# A minibinder against the pseudouridine synthase RluA

The target was the dual-specificity RNA pseudouridine synthase RluA from Gammaproteobacteria.

Target sequence: MQHISVLYEDPHLLIVDKPAGLLTVPGRGPDKQDCLIHRIVGHDSIQNNTEQHWETARIIHRLDMATSGIIVIALDHPVQAAMGKLFAERQINKSYTAVVEGKVRPTATIELPLICDWDNRPKQKVDHEHGKYAKTELALMSYCEQNHTSRVALTPFTGRSHQLRVHMLAIGHHILGDFFYAPEDIKNKSSRLLLHASAIDFIHPMTQEKLSIQSPAPF

Starting binder: MTKQEEIDYVVEQLKFFFFNPESPDDDWANLDEITLDDIKLIVKVLFPGFSFDEKEYQEIFSRVFFGN

Structure prediction before any mutation:
Amino acid sequence: MQHISVLYEDPHLLIVDKPAGLLTVPGRGPDKQDCLIHRIVGHDSIQNNTEQHWETARIIHRLDMATSGIIVIALDHPVQAAMGKLFAERQINKSYTAVVEGKVRPTATIELPLICDWDNRPKQKVDHEHGKYAKTELALMSYCEQNHTSRVALTPFTGRSHQLRVHMLAIGHHILGDFFYAPEDIKNKSSRLLLHASAIDFIHPMTQEKLSIQSPAPF
Amino acid sequence: MTKQEEIDYVVEQLKFFFFNPESPDDDWANLDEITLDDIKLIVKVLFPGFSFDEKEYQEIFSRVFFGN
């Protein structure tokens, strides 16, 4: 069981670093009950907290099970409501770190509409006729000549299912360890998806102060 | 909050939850498989302290997935 690091805590918000391979919320059945919110409420495997009770912790947003990184938890329902509005109105800036196949351009803007591929769910696909607007900005952080891989910063401006994974697929630069979208050789270059939620910025809805949280990628 | 305000709040937050692309690989990602009983389960997880009767859950379910 991997311990969950607390990145920020105040009376309203708890911000943690979700490990890869952990569900955010429970699923159906007894084998899907180990998840981030249950660990927070039970204080199980949380690195630092003996003075605050998180029994009222509430999910605002989710990360993919395979994705690691920053996730924001509300500690009461008025805060959950306020944060939900910030997400819905796109007043939260998020950045991800990924390692992808090949040499990407120093910057790129990817605006490709996405829709669920229902015959192959939960996969998503680009669909210019029925897809929903999606936009991702990419910036190259470094290139590894030996491995022929790029480390990139990804900034989603929309929040579509698998958006970053499908947008990288669409421009020919699969994320390493992507078991849904990458070809066999690319997905086997890592035992996990090399995608991490590395930074979040927003105006704290209760204090009105700017909050900026970072989590360096563990890869 | 009044009961109707709680219902309106839950509907809004569930629309974000189900249509948020950042967590597509759990049991709640396949929208065509979501039932009323599933809504009751996930509401208890996401909104501790709220309580709804059968008719109220039916309203929530209908408004989240059918737009009203």

All structures and effects on binding described here were computed, not measured.

## The binder's central loop

Round 1 changed Phe19 to Tyr and Pro24 to Glu, and predicted binding was on par with the starting design, which remained the current lead. Neither ring at position 19 made steady contact. Pro24 had rested against target Asp64 and His162, whereas Glu only grazed that area, suggesting that the proline's packing was dispensable.

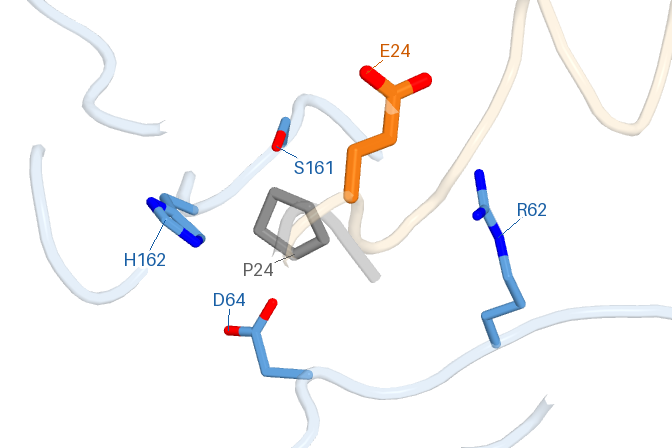
Pro24 to Glu, with the old side chain gray, the new one orange, and target Arg62, Asp64, Ser161 and His162 blue. The close-ups each come from a single predicted structure, whose polar contacts are dashed; the discussion ignores those that don't recur across predictions.

Round 2 set Glu22 to Gln and Asp27 to Arg against the current lead, and modelled binding was far inferior. Glu22 had formed a salt bridge with target Lys94 and a hydrogen bond with target Tyr96, while Asp27 had paired with target Lys32 beside Arg28. The variant could not be placed reliably, but neutralizing one acid and reversing the other's charge probably suited these basic patches poorly.

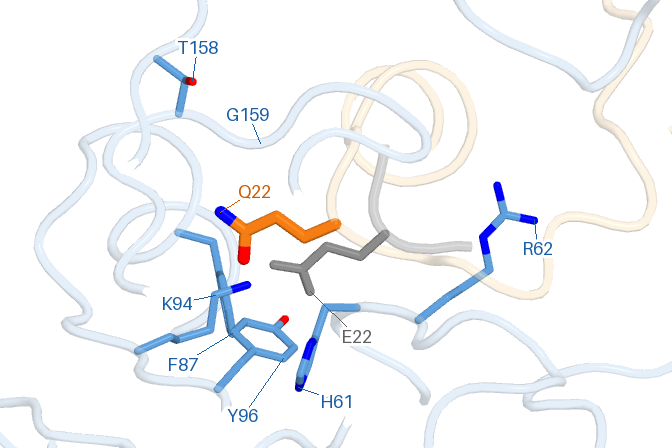
Glu22 to Gln, overlaid on the earlier pose, with target Lys94, Tyr96 and Gly159.

With Asp25 to Tyr, Asp26 to Tyr and Phe47 to Trp in round 3, the binder was predicted to bind far more loosely. Asp25 had hydrogen-bonded to the target's Met65 backbone, Asp26 had paired with its Arg62, and Phe47 had lain against its Gln80. No trustworthy pose emerged, so lost charge and added bulk both remained possible causes.

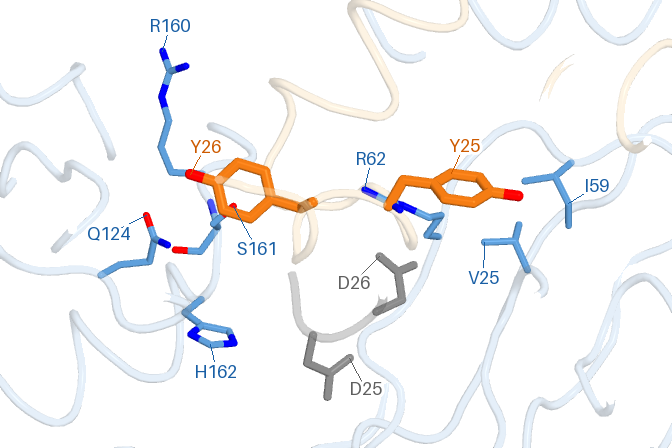
Asp25 to Tyr and Asp26 to Tyr, overlaid on the earlier pose, with target Arg62, Arg160 and His162.

Taken alone in round 4, Pro24 to Gly appeared to favor predicted binding, and the variant became the current lead. Proline's packing gave way to a backbone hydrogen bond with target Asp64, which also gained contacts with binder Ser23 and Asp25. Since the Glu variant had brought no gain, glycine's backbone freedom may have been what let the loop settle closer.

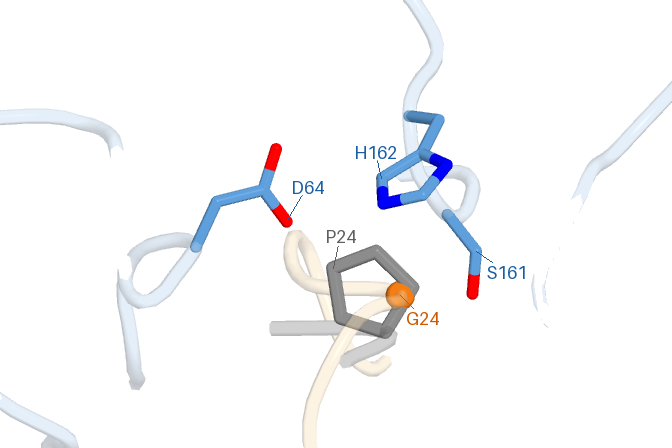
Pro24 to Gly, with target Asp64, Ser161 and His162.

As a result of Asp26 to Ser in round 5, computed affinity fell sharply. The salt bridge to target Arg62 disappeared, the short, neutral serine found no steady partner, and binder Glu22 shifted its contacts. The charge pair seemed to anchor the loop.

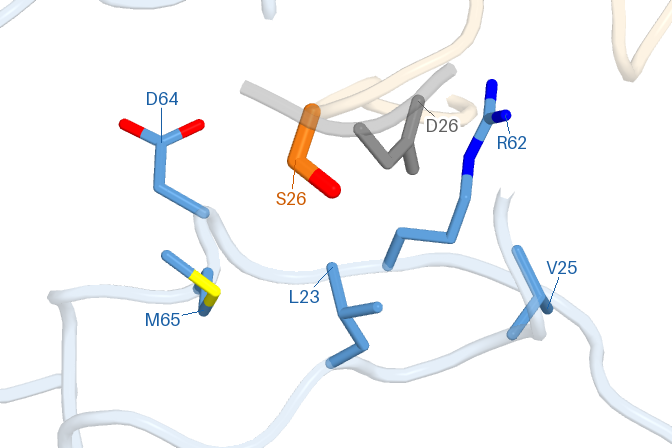
Asp26 to Ser, with target Val25, Arg62 and Asp64.

## The helices and the ends of the loop

Round 6 examined Phe17 to Trp, Asp38 to Glu and Ile42 to Met, and the result was a large predicted loss. Positions 38 and 42 kept their respective target partners, Arg28 and Val25. Trp still lay against target Val25 and Arg62 and also reached Ile59, but binder Pro21 and Glu22 lost contacts. The larger ring may have displaced the loop, though its effect was not isolated.

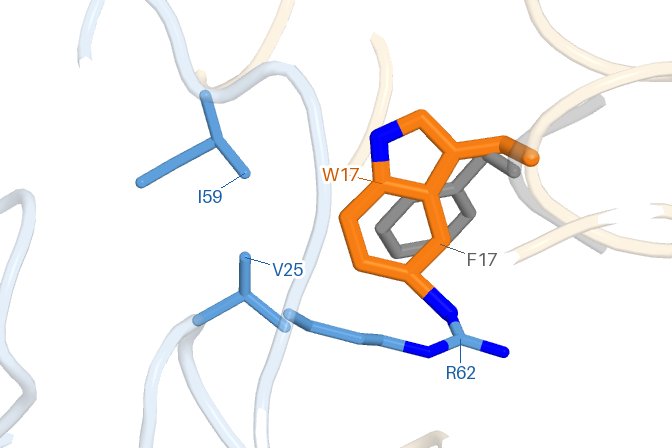
Phe17 to Trp, with target Val25, Ile59 and Arg62.

Round 7 compared Asn20 to Asp plus Asn30 to Phe with the current lead, and modelled binding was inferior. Where Asn20 had hardly touched, Asp formed salt bridges with target Lys132 and Arg160. Phe30 extended a contact with target Arg121 to Cys116, Trp118 and Pro122. Binder Tyr9 and Glu22 lost hydrogen bonds, however, which may have outweighed these additions.

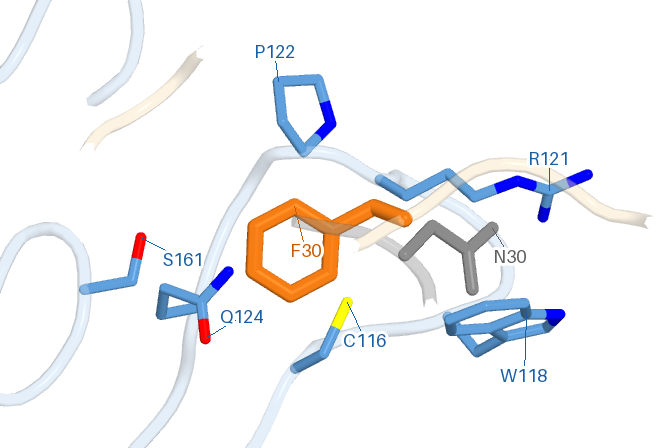
Asn30 to Phe, with target Cys116, Trp118, Arg121 and Pro122.

Once Ala29 to Ser and Leu41 to Phe were made in round 8, the binder was expected to bind more tightly, and both were kept. Position 29 only brushed target Arg62 either way. Phe41 settled against target Pro26, which Leu had scarcely reached, and binder Gly24 and Asp25 gained hydrogen bonds. Aromatic rings pack well on proline, a plausible explanation, although neither change was tested separately.

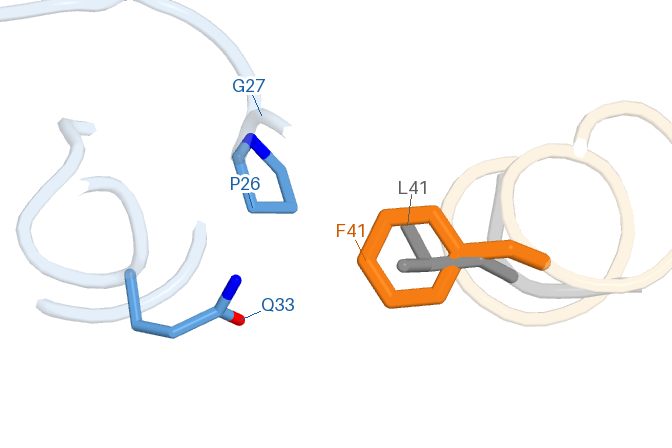
Leu41 to Phe, with target Pro26, Gly27 and Gln33.

## The loop's polar side chains

On its own in round 9, Asn20 to Asp appeared to disfavor computed binding. A glancing contact again became salt bridges with target Lys132 and Arg160. Meanwhile, binder Phe19 and Glu22 lost backbone hydrogen bonds to target Arg160 and Gly159, respectively. In this loop, the new charge pairs may have come at the expense of backbone fit.

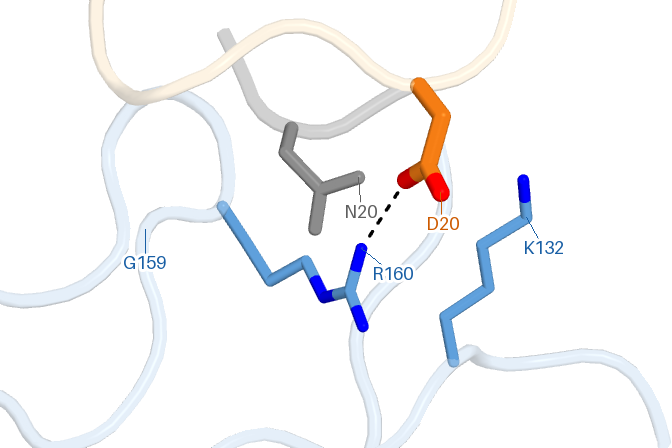
Asn20 to Asp, with target Lys132, Gly159 and Arg160.

After Asp25 to Asn and Asp26 to Glu in round 10, predicted affinity dropped steeply. Despite lying near the like charge of target Asp64, Asp25 had paired with target Arg165, as Asp26 had with target Arg62. The variant had no dependable pose, but both changes were conservative, suggesting tight demands on charge, reach or both.

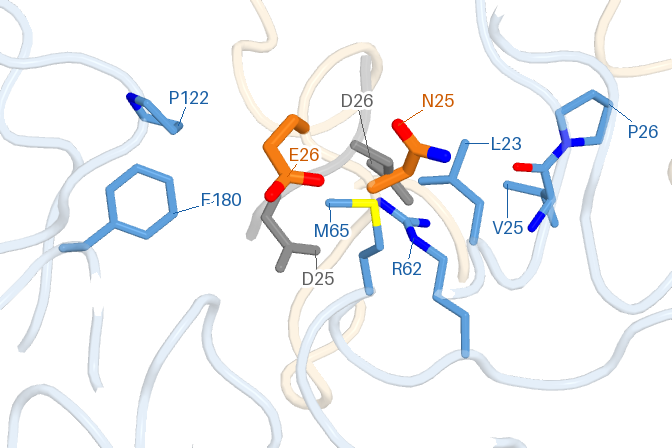
Asp25 to Asn and Asp26 to Glu, overlaid on the earlier pose, with target Arg62, Met65 and Phe180.

Round 11 examined Asn20 to Asp, Pro21 to Ser and Ser23 to Gly, and the result was a predicted gain, so all three were carried forward. This time Asp20 paired with target Arg90 and hydrogen-bonded to the target's Gly159 backbone. Pro21 had leaned on target Ser161, whereas Ser hydrogen-bonded to target Arg62 through both backbone and side chain. Gly23 gave up serine's contacts with target Arg62, Leu63 and Asp64 but kept its backbone bond to target Ser161. A more flexible loop may have let Asp20 find a better partner, though only the combination could be credited.

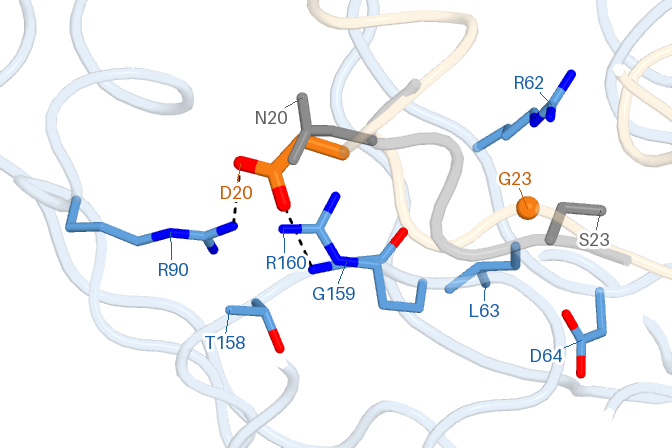
Ser23 to Gly and Asn20 to Asp, with target Arg62, Asp64, Arg90 and Gly159.

Round 12 set Asp32 to Glu against the current lead, and modelled binding was indistinguishable, so Asp stayed. Both acids rested on target Trp118, a contact that apparently tolerated the extra length.

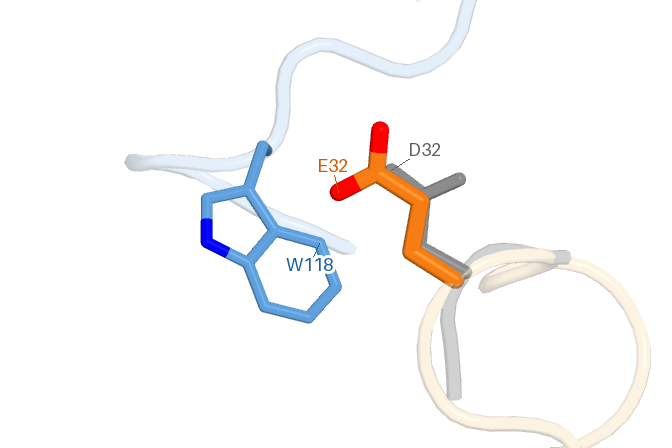
Asp32 to Glu, with target Trp118.

## The first helix and the flanking loops

With Phe17 to Ala in round 13, the binder was predicted to hold the target far more loosely. The ring had covered target Val25 and Arg62, while Ala offered only a backbone hydrogen bond to that arginine. Binder Ser21 also lost its bonds to target Arg62, so the ring probably both buried nonpolar surface and supported the loop.

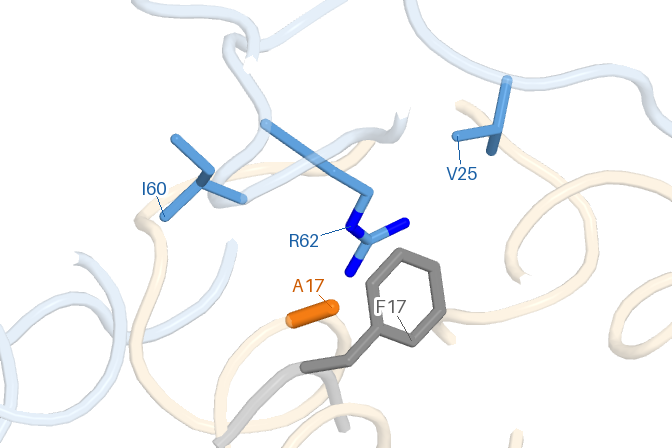
Phe17 to Ala, with target Val25, Ile60 and Arg62.

Taken together in round 14, Gln13 to Val, Phe17 to Ala and Val45 to Ala appeared to strongly disfavor predicted binding. Val13 sat against target Gln80, which Gln13 had only skimmed, but the Phe17 packing vanished again and Ala45 lost most of valine's contact with target Pro26. Judging by round 13, the missing ring could have been enough to explain the loss.

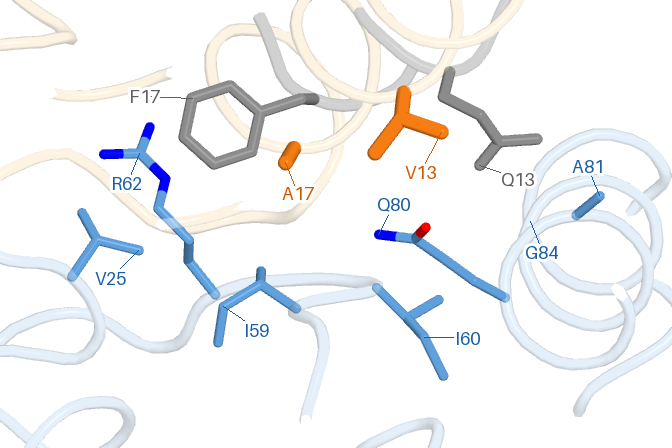
Phe17 to Ala and Gln13 to Val, with target Val25, Arg62 and Gln80.

Following Phe50 to Asn in round 15, computed affinity held, and the current lead was retained. Phe had lain against target His77, while Asn merely grazed target Arg58. This ring's contact seemed to contribute little.

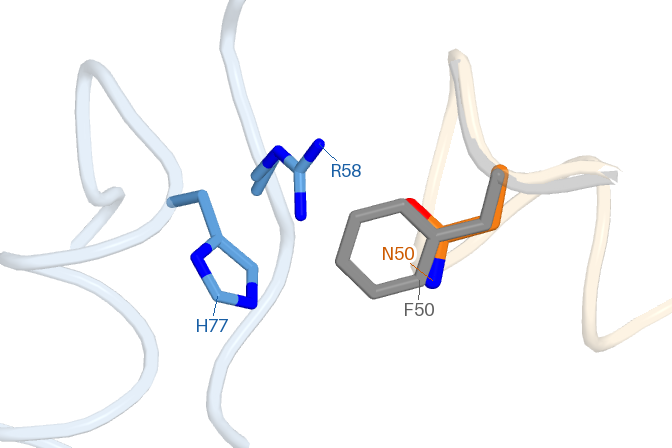
Phe50 to Asn, with target Arg58 and His77.

Round 16 examined Asp20 to Trp, and the result was a predicted loss. Trp lay across target Thr158 and Arg160 but gave up the salt bridge to target Arg90 and the hydrogen bond to target Gly159. Binder Ser21 also rearranged its bonding to target Arg62. The added surface apparently did not repay the lost polar contacts.

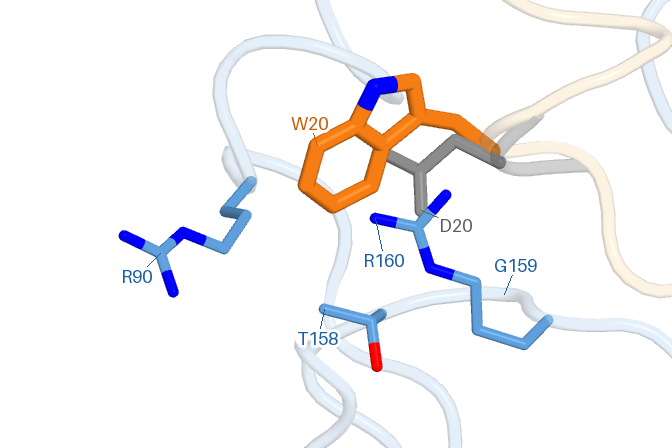
Asp20 to Trp, with target Arg90, Thr158, Gly159 and Arg160.

## The whole interface

The best design came from round 11 and was predicted to bind far better than the start. It carried Asn20 to Asp, Pro21 to Ser, Ser23 to Gly, Pro24 to Gly, Ala29 to Ser and Leu41 to Phe.

Final binder: MTKQEEIDYVVEQLKFFFFDSEGGDDDWSNLDEITLDDIKFIVKVLFPGFSFDEKEYQEIFSRVFFGN

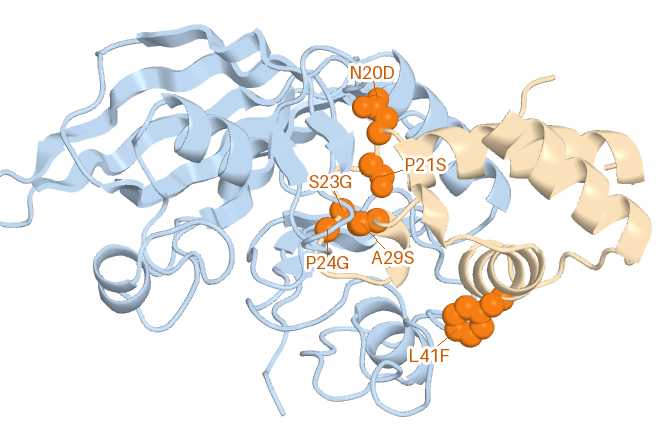
The final complex, with the target pale blue, the binder pale orange, and side chains that differ from the start as orange spheres.

The predictions favored a flexible, acidic loop matched to the target's basic residues. Binder Asp26 opposite target Arg62 had direct support, while the case for Glu22, Asp25 and Asp27, facing target Lys94, Arg165 and Lys32 respectively, rested on combined changes. Glycine was favored at binder position 24, and Asp20 was favored only alongside Ser21 and Gly23.

On the binder's helices, the predictions favored Phe17 against target Val25 and Arg62 and, less certainly, Phe41 against target Pro26. Binder positions 32 and 50 tolerated the changes tried. The predictions argued against shrinking Phe17 (and possibly against enlarging it), replacing the loop's paired acids with neutral, basic or bulky residues, and adding contacts at the cost of the loop's backbone fit.